# Designing a minibinder for a Sulfurimonas Rrf2-family regulator

The target was a BadM/Rrf2 family transcriptional regulator from Sulfurimonas.

Target sequence: MPLISTKGSYGLAAICELSKRKENSPMQIKEIALNANVPQNYLEQLLGKLRRAGLVESIRGAKGGYILARPPQDIKILDILMALEDDLKIVDTLVEHPILKLFFEDASESVKSIFNINMMELSAYQNKFLNYNI

Starting binder sequence: MEELIQQLANLEEAMPDYIDLNAQMVRENGPSPENAEKFREGIEEFDERMARLRERLARELAQ

Computed backbone of the complex, before any changes:
């Protein structure tokens, strides 16, 4: 089972789409689903989880949609993954060996720290891609 | 072709999760006709997307 499942990837893609919106303007779920290539009713469920985690807000009405609940620099990839993934475990097995238990706990924290990148830092990969492909 | 195979795999992984999320919602909030219809529409959307991808994949394999 991969550490990041399809729901994690889809949720991250949805947040990426919202992060592109100027002035944090609302984005309708149909547009998010089209741009992220995610089934719309599934995306609605994922956005529900993200809203309960305080990462997005819903705006009612004809001009409504979804917005980020915080600025992109205050939203970490880890926040999104923790809201959507059941677990970010490296090891599925309960480890009773004292030294291995300590090692796996440290390894797990190291993995979580890799995802401790905010949405603005993630956008820097666009520049890296453009520079590499010139 | 690899892109179509991956898109199909993504939907095949996501559909059980969508079913589980709906079951959790019904357990927490109780059944509702509106939510049941939304769920049926969501399942239909998964089925339609997967069918179109399988059809496109079958055409590419025939070439």
């Amino acid at each position: 089972m991969p550490l990041i499942s399809t729901k994690g990837s889809y949720g991250l893609a949805a947040i990426c789409e919202l992060s592109k919106r100027k002035e944090n303007s609302p984005m309708q779920i149909k547009e998010i689903a089209l741009n992220a290539n995610v089934p719309q009713n599934y995306l609605e469920q994922l956005l529900g989880k993200l809203r309960r985690a305080g990462l997005v807000e819903s705006i009612r009405g004809a001009k409504g949609g979804y917005i980020l609940a915080r600025p992109p620099q205050d939203i970490k990839i880890l926040d999104i993954l923790m809201a959507l993934e059941d677990d970010l475990k490296i090891v599925d097995t309960l480890v009773e060996h004292p030294i291995l238990k300590l090692f796996f706990e440290d390894a797990s924290e190291s993995v979580k720290s890799i995802f401790n990148i905010n949405m603005m830092e993630l956008s820097a990969y666009q520049n890296k891609f453009l520079n590499y492909n010139i | 072709m690899e892109e179509l195979i991956q898109q199909l795999a993504n939907l095949e992984e996501a559909m059980p999760d969508y079913i589980d999320l709906n079951a959790q919602m019904v357990r927490e909030n109780g059944p509702s006709p509106e939510n049941a219809e939304k769920f049926r529409e969501g399942i239909e959307e998964f089925d339609e997307r997967m069918a179109r991808l399988r059809e496109r994949l079958a055409r590419e394999l025939a070439q």

All structures and outcomes here came from computational prediction, and none was measured.

## At and beyond the target's Pro39 loop

The first round changed the binder's arginine 49 to methionine, and the design came out ahead in the prediction. From helix 2, the arginine had hydrogen-bonded to the target's Asn37 and rested against Pro39. Methionine gave up that bond and lay against both Val38 and Pro39, while binder Asn10 picked up a contact with target Tyr10. A flexible, nonpolar side chain probably suited those two nonpolar loop residues. This design became the baseline.

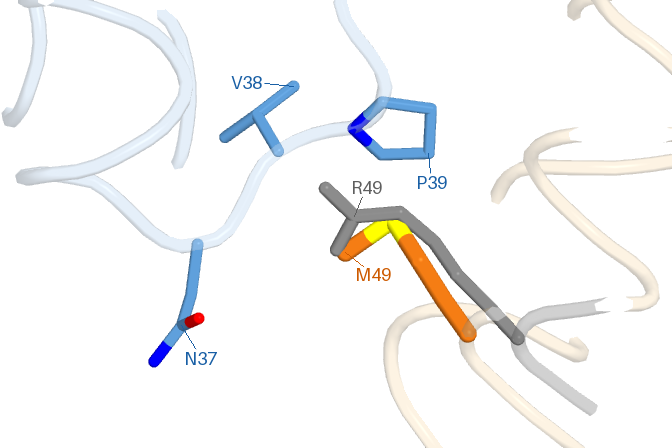
Arginine 49 to methionine beside target Asn37, Val38 and Pro39, with the old side chain gray, the new one orange and target residues blue. Only one of the repeated predictions is pictured each time, with dashes for its possible hydrogen bonds; some don't hold up in repeat predictions, and the text doesn't count them.

Round two took the binder's methionine 49 to histidine, giving a poorer predicted binder. Histidine only grazed the target's Asn37 and Pro39 and lost Val38, perhaps because a stiff, polar ring could not follow the loop. Elsewhere, target Asn41 gained a hydrogen bond from binder Glu45 but lost a backbone one with binder Lys38, and binder Asn10 left target Tyr10. Methionine stayed.

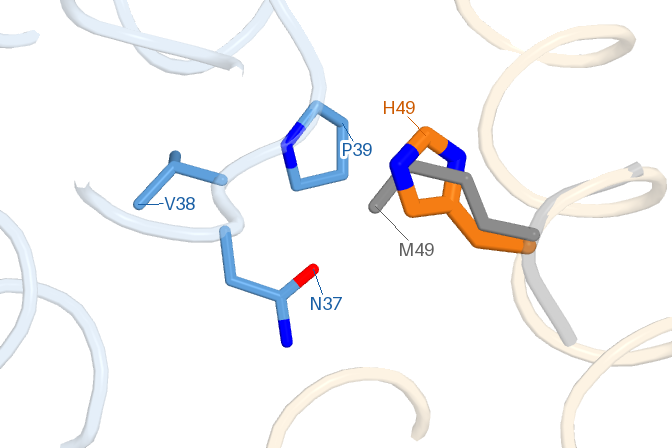
Methionine 49 to histidine, with target Asn37, Val38 and Pro39.

Round three made two replacements in the binder, leucine 21 to asparagine and glutamate 45 to glutamine, and the pair was predicted to bind more tightly. On helix 1, Asn21 kept leucine's contact with the target's Gln45 and added a hydrogen bond to it. On helix 2, the binder's own new Gln45 kept glutamate's bonds to the backbone of target Gln40 and Asn41, traded contact with Pro39 for Asn41, and made a further bond to Asn41. Binder Glu41 also bonded to that asparagine.

Amides can both donate and accept hydrogen bonds, which may have suited this amide-rich surface. Neither replacement was tested alone, so the credit could not be divided, and both entered the baseline.

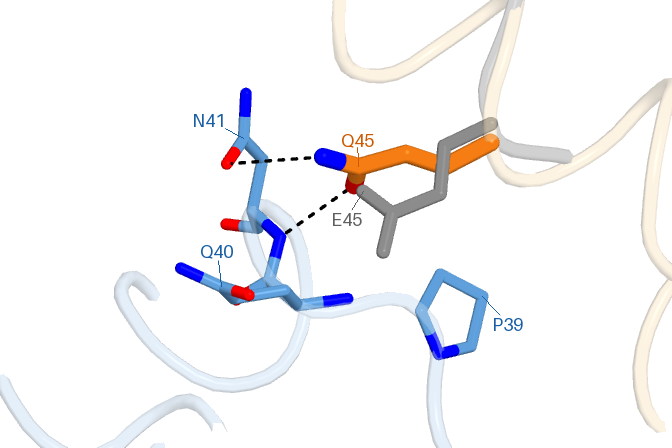
Glutamate 45 to glutamine, with target Pro39, Gln40 and Asn41.

## Facing the target's Asn41 and Gln45

In round four, the binder's asparagine 22 went to leucine, and the design fell far behind in the prediction. Asn22, on helix 1, had only brushed the target's Gln45, yet the variant could not be placed reliably on the target. So slight a contact did not explain so large a loss. The asparagine was retained.

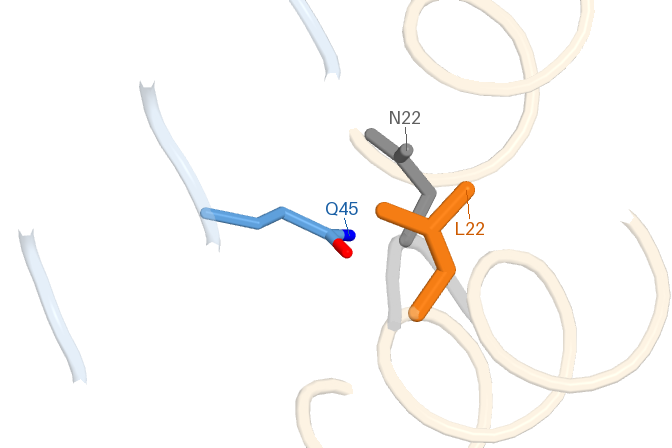
Asparagine 22 to leucine, near target Gln45.

Changing the binder's lysine 38 to glutamine in round five left predicted binding about the same. This helix 2 position kept its backbone hydrogen bond with target Asn41, and its salt bridge to Glu44 became a hydrogen bond. Binder Glu41 lost its bond to target Asn41. A positive charge seemed dispensable here, but with nothing gained, the baseline stood.

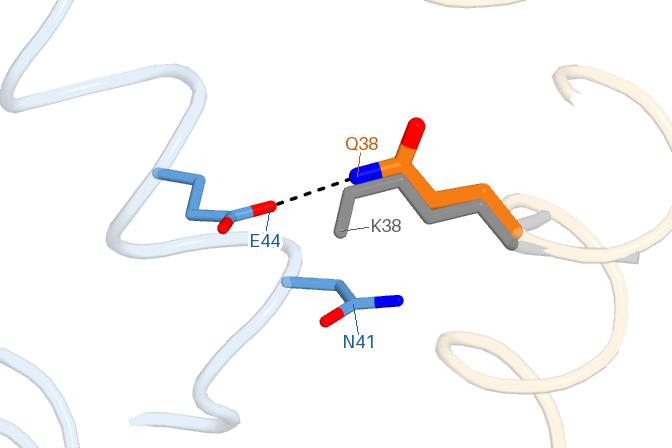
Lysine 38 to glutamine, with target Asn41 and Glu44.

Round six, the binder's glutamine 45 to serine, produced a much poorer predicted binder. Glutamine's network with target Gln40 and Asn41 disappeared, serine found no lasting partner, and binder Glu41 also let go of Asn41. Serine was presumably too short to span the gap, and glutamine remained.

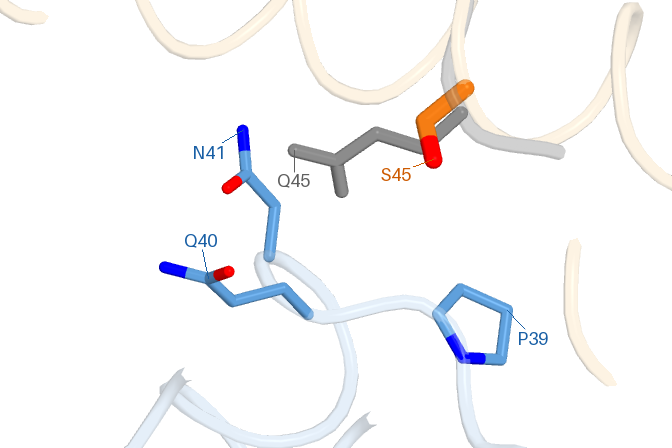
Glutamine 45 to serine, with target Pro39, Gln40 and Asn41.

Next came the binder's tyrosine 18 to serine, which was predicted to bind far more weakly. From helix 1, the tyrosine had lain across the target's Asn41, Tyr42 and Gln45, with a backbone hydrogen bond to the last. With serine, the prediction settled on no convincing arrangement, suggesting that the broad ring helped seat the binder. The replacement was dropped.

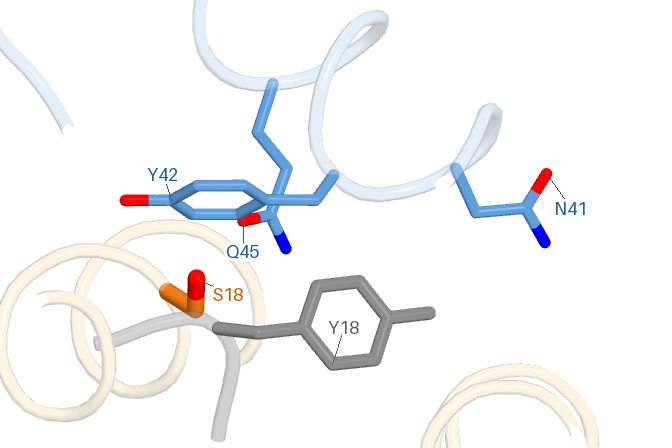
Tyrosine 18 to serine, laid onto the earlier design's pose, with target Asn41, Tyr42 and Gln45.

## Around the target's Pro39 and Tyr42

Round eight changed the binder's methionine 49 to serine and came out behind in the prediction. In the baseline, methionine touched the target's Asn37, Val38 and Pro39, whereas serine held on to none of them. It likely lacked both the reach and the nonpolar surface, and Met49 was kept.

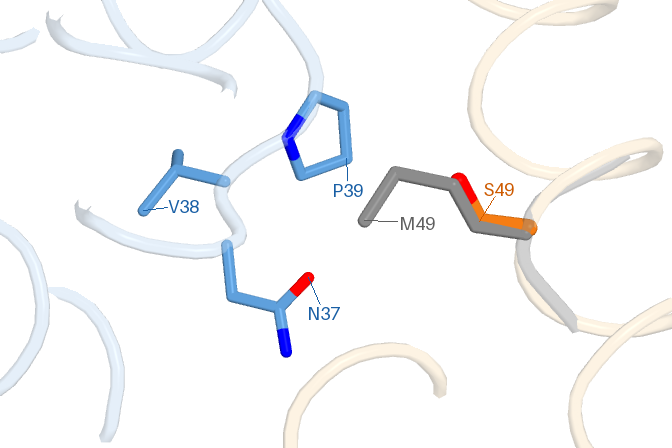
Methionine 49 to serine, with target Asn37, Val38 and Pro39.

With the binder's tyrosine 18 changed to lysine, round nine yielded a far poorer predicted binder. Where the ring had covered target Asn41, Tyr42 and Gln45, there was now no trustworthy complex to inspect. A long, charged chain apparently could not stand in for a flat aromatic face, and the baseline was unchanged.

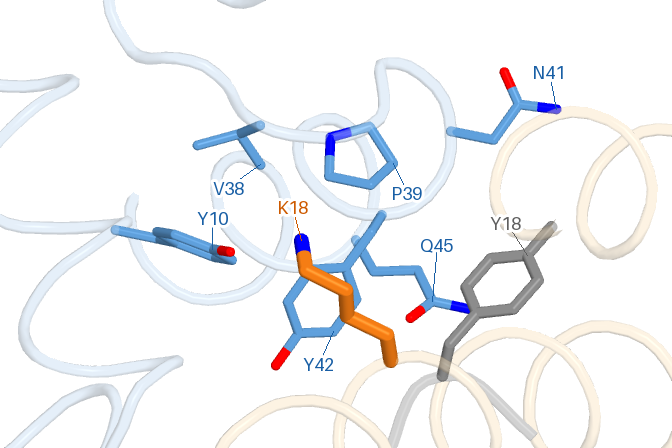
Tyrosine 18 to lysine, laid onto the earlier design's pose, with target residues including Asn41, Tyr42 and Gln45.

Round ten combined two binder replacements, glutamate 13 to serine and phenylalanine 46 to tyrosine, and predicted binding was much weaker. On helix 1, Ser13 still touched target Thr6 but lost glutamate's hydrogen bonds to its backbone and side chain. On helix 2, phenylalanine had nestled against target Pro39 and Tyr42, while tyrosine merely skimmed Pro39. Binder Asp17 gained packing against target Lys7, and binder Asn10 lost its contact with Thr6. This round alone could not separate the two effects, and neither replacement went forward.

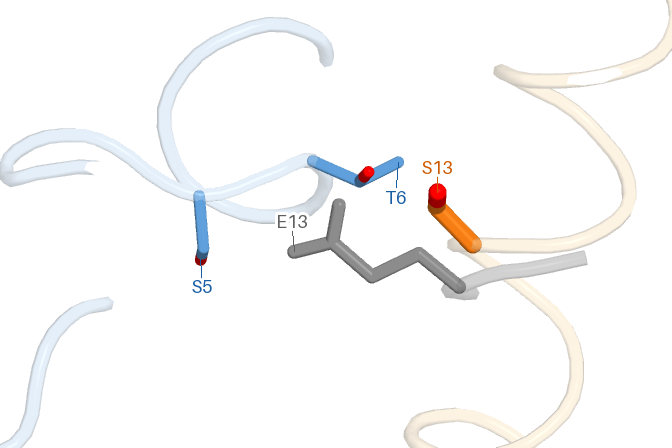
Glutamate 13 to serine, with target Ser5 and Thr6.

## Along the target from Asn37 to Gln45

Round eleven took the binder's lysine 38 to histidine, and the result was a better predicted binder. Histidine preserved the backbone bond with target Asn41 and exchanged the Glu44 salt bridge for a hydrogen bond, while binder Glu41 lost its bond to Asn41. All of that had also happened with glutamine. The ring, however, also leaned against Asn41, and that extra packing may have made the difference. His38 joined the baseline.

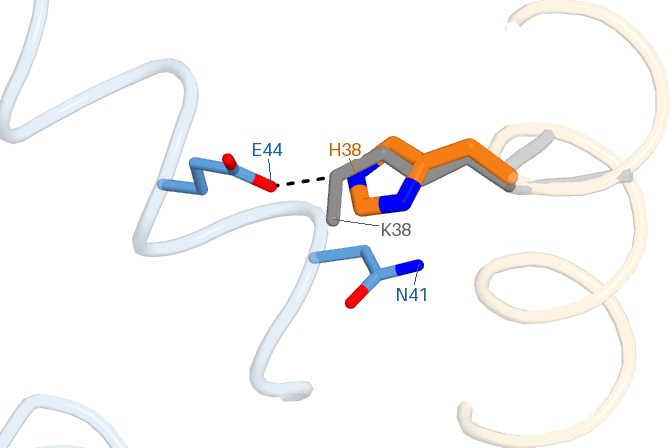
Lysine 38 to histidine, with target Asn41 and Glu44.

On this new baseline, round twelve repeated the binder's methionine 49 to serine, which was again predicted to bind more weakly. The contacts with target Asn37, Val38 and Pro39 vanished as before. Having His38 did not seem to lessen the value of covering that loop, so methionine stayed.

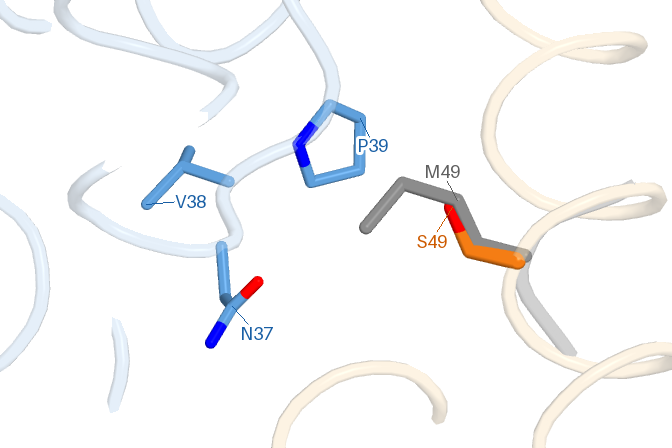
Methionine 49 to serine, beside target Asn37, Val38 and Pro39.

The binder's tyrosine 18 to valine, in round thirteen, finished far behind in the prediction. Tyrosine's spread over target Asn41, Tyr42 and Gln45 gave way to a complex too uncertain to interpret. Alongside serine and lysine, this suggested that the site needed the ring's size and shape, which a small nonpolar group could not supply. Tyr18 remained.

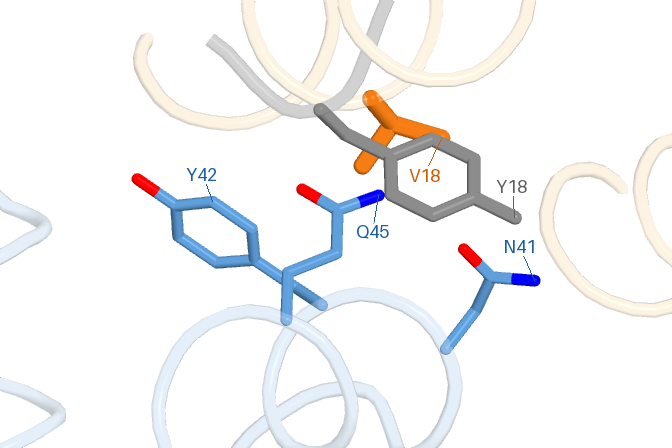
Tyrosine 18 to valine, with target Asn41, Tyr42 and Gln45.

Round fourteen changed the binder's glutamine 45 to arginine, and predicted binding weakened sharply. Arginine rested on target Pro39 and made none of glutamine's bonds to Gln40 and Asn41, although binder His38 gained one to Asn41. If serine had been too short, arginine was plausibly too long, and its side chain could not accept hydrogen bonds. Glutamine kept its place.

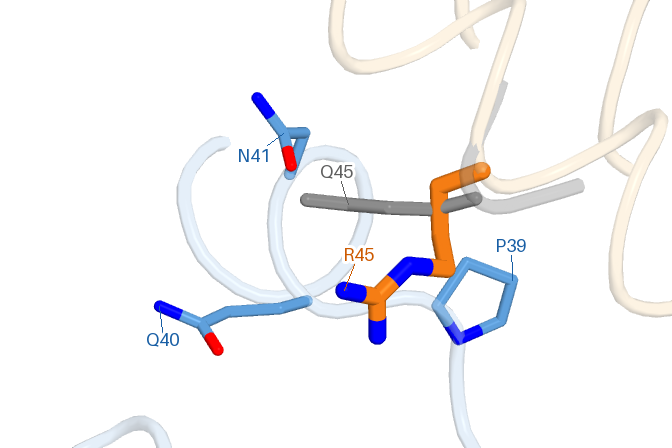
Glutamine 45 to arginine, with target Pro39, Gln40 and Asn41.

In round fifteen, the binder's alanine 14 to lysine made a much poorer predicted binder. The alanine, on helix 1, had sat directly against target Tyr42, and the lysine variant had no dependable placement. There was probably too little room for a long, charged side chain, and it was not adopted.

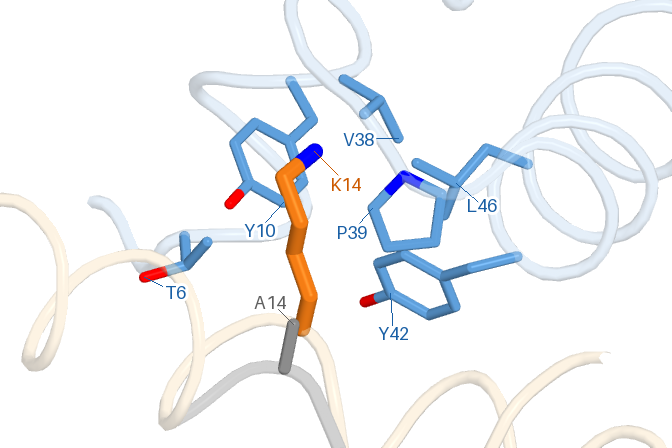
Alanine 14 to lysine, laid onto the earlier design's pose, with target Thr6, Tyr10, Val38, Pro39, Tyr42 and Leu46.

Round sixteen changed the binder's phenylalanine 46 to tyrosine on its own, and the design came out far behind in the prediction. Both rings touched target Pro39 and Tyr42, so the contacts did not explain the drop, though burying a polar hydroxyl may have been costly. This replacement could therefore have accounted for the loss in round ten, leaving the effect of Ser13 unknown. Phenylalanine stayed.

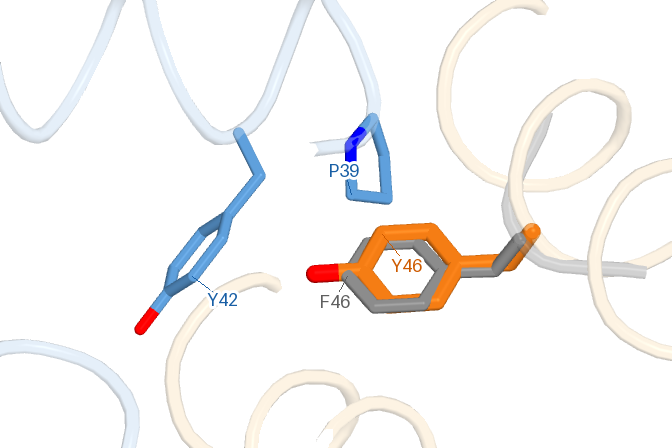
Phenylalanine 46 to tyrosine, with target Pro39 and Tyr42.

## The whole interface

The best design was the one from round eleven, carrying Asn21, His38, Gln45 and Met49. It was a far better predicted binder than the starting design, and its interface was modelled with confidence.

Final binder sequence: MEELIQQLANLEEAMPDYIDNNAQMVRENGPSPENAEHFREGIEQFDEMMARLRERLARELAQ

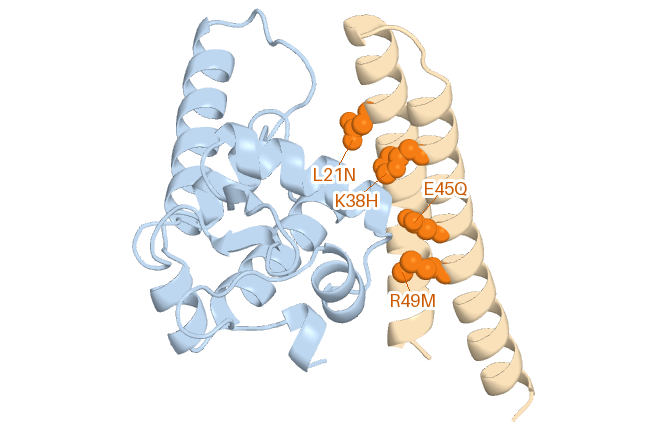
The final complex, with the target pale blue, the binder pale orange and side chains that differ from the start as orange spheres.

So what did this target want? The predictions favored close packing around its Pro39 and Tyr42, supplied by the binder's small Ala14, aromatic Tyr18, hydroxyl-free Phe46 and flexible, nonpolar Met49. Around the target's Gln40, Asn41 and Glu44, they favored glutamine's reach and hydrogen bonding at binder position 45, and a histidine that both packed and bonded at 38. Binder Asn21 added a bond to target Gln45, though its separate worth was untested. Binder Glu13 and Asp17 held target Thr6 and Lys7 respectively, but neither was varied alone.

The predictions argued against lysine at binder position 14, losing the ring at 18, leucine at 22, a much shorter or longer side chain at 45, an added hydroxyl at 46, and polar or charged residues at 49.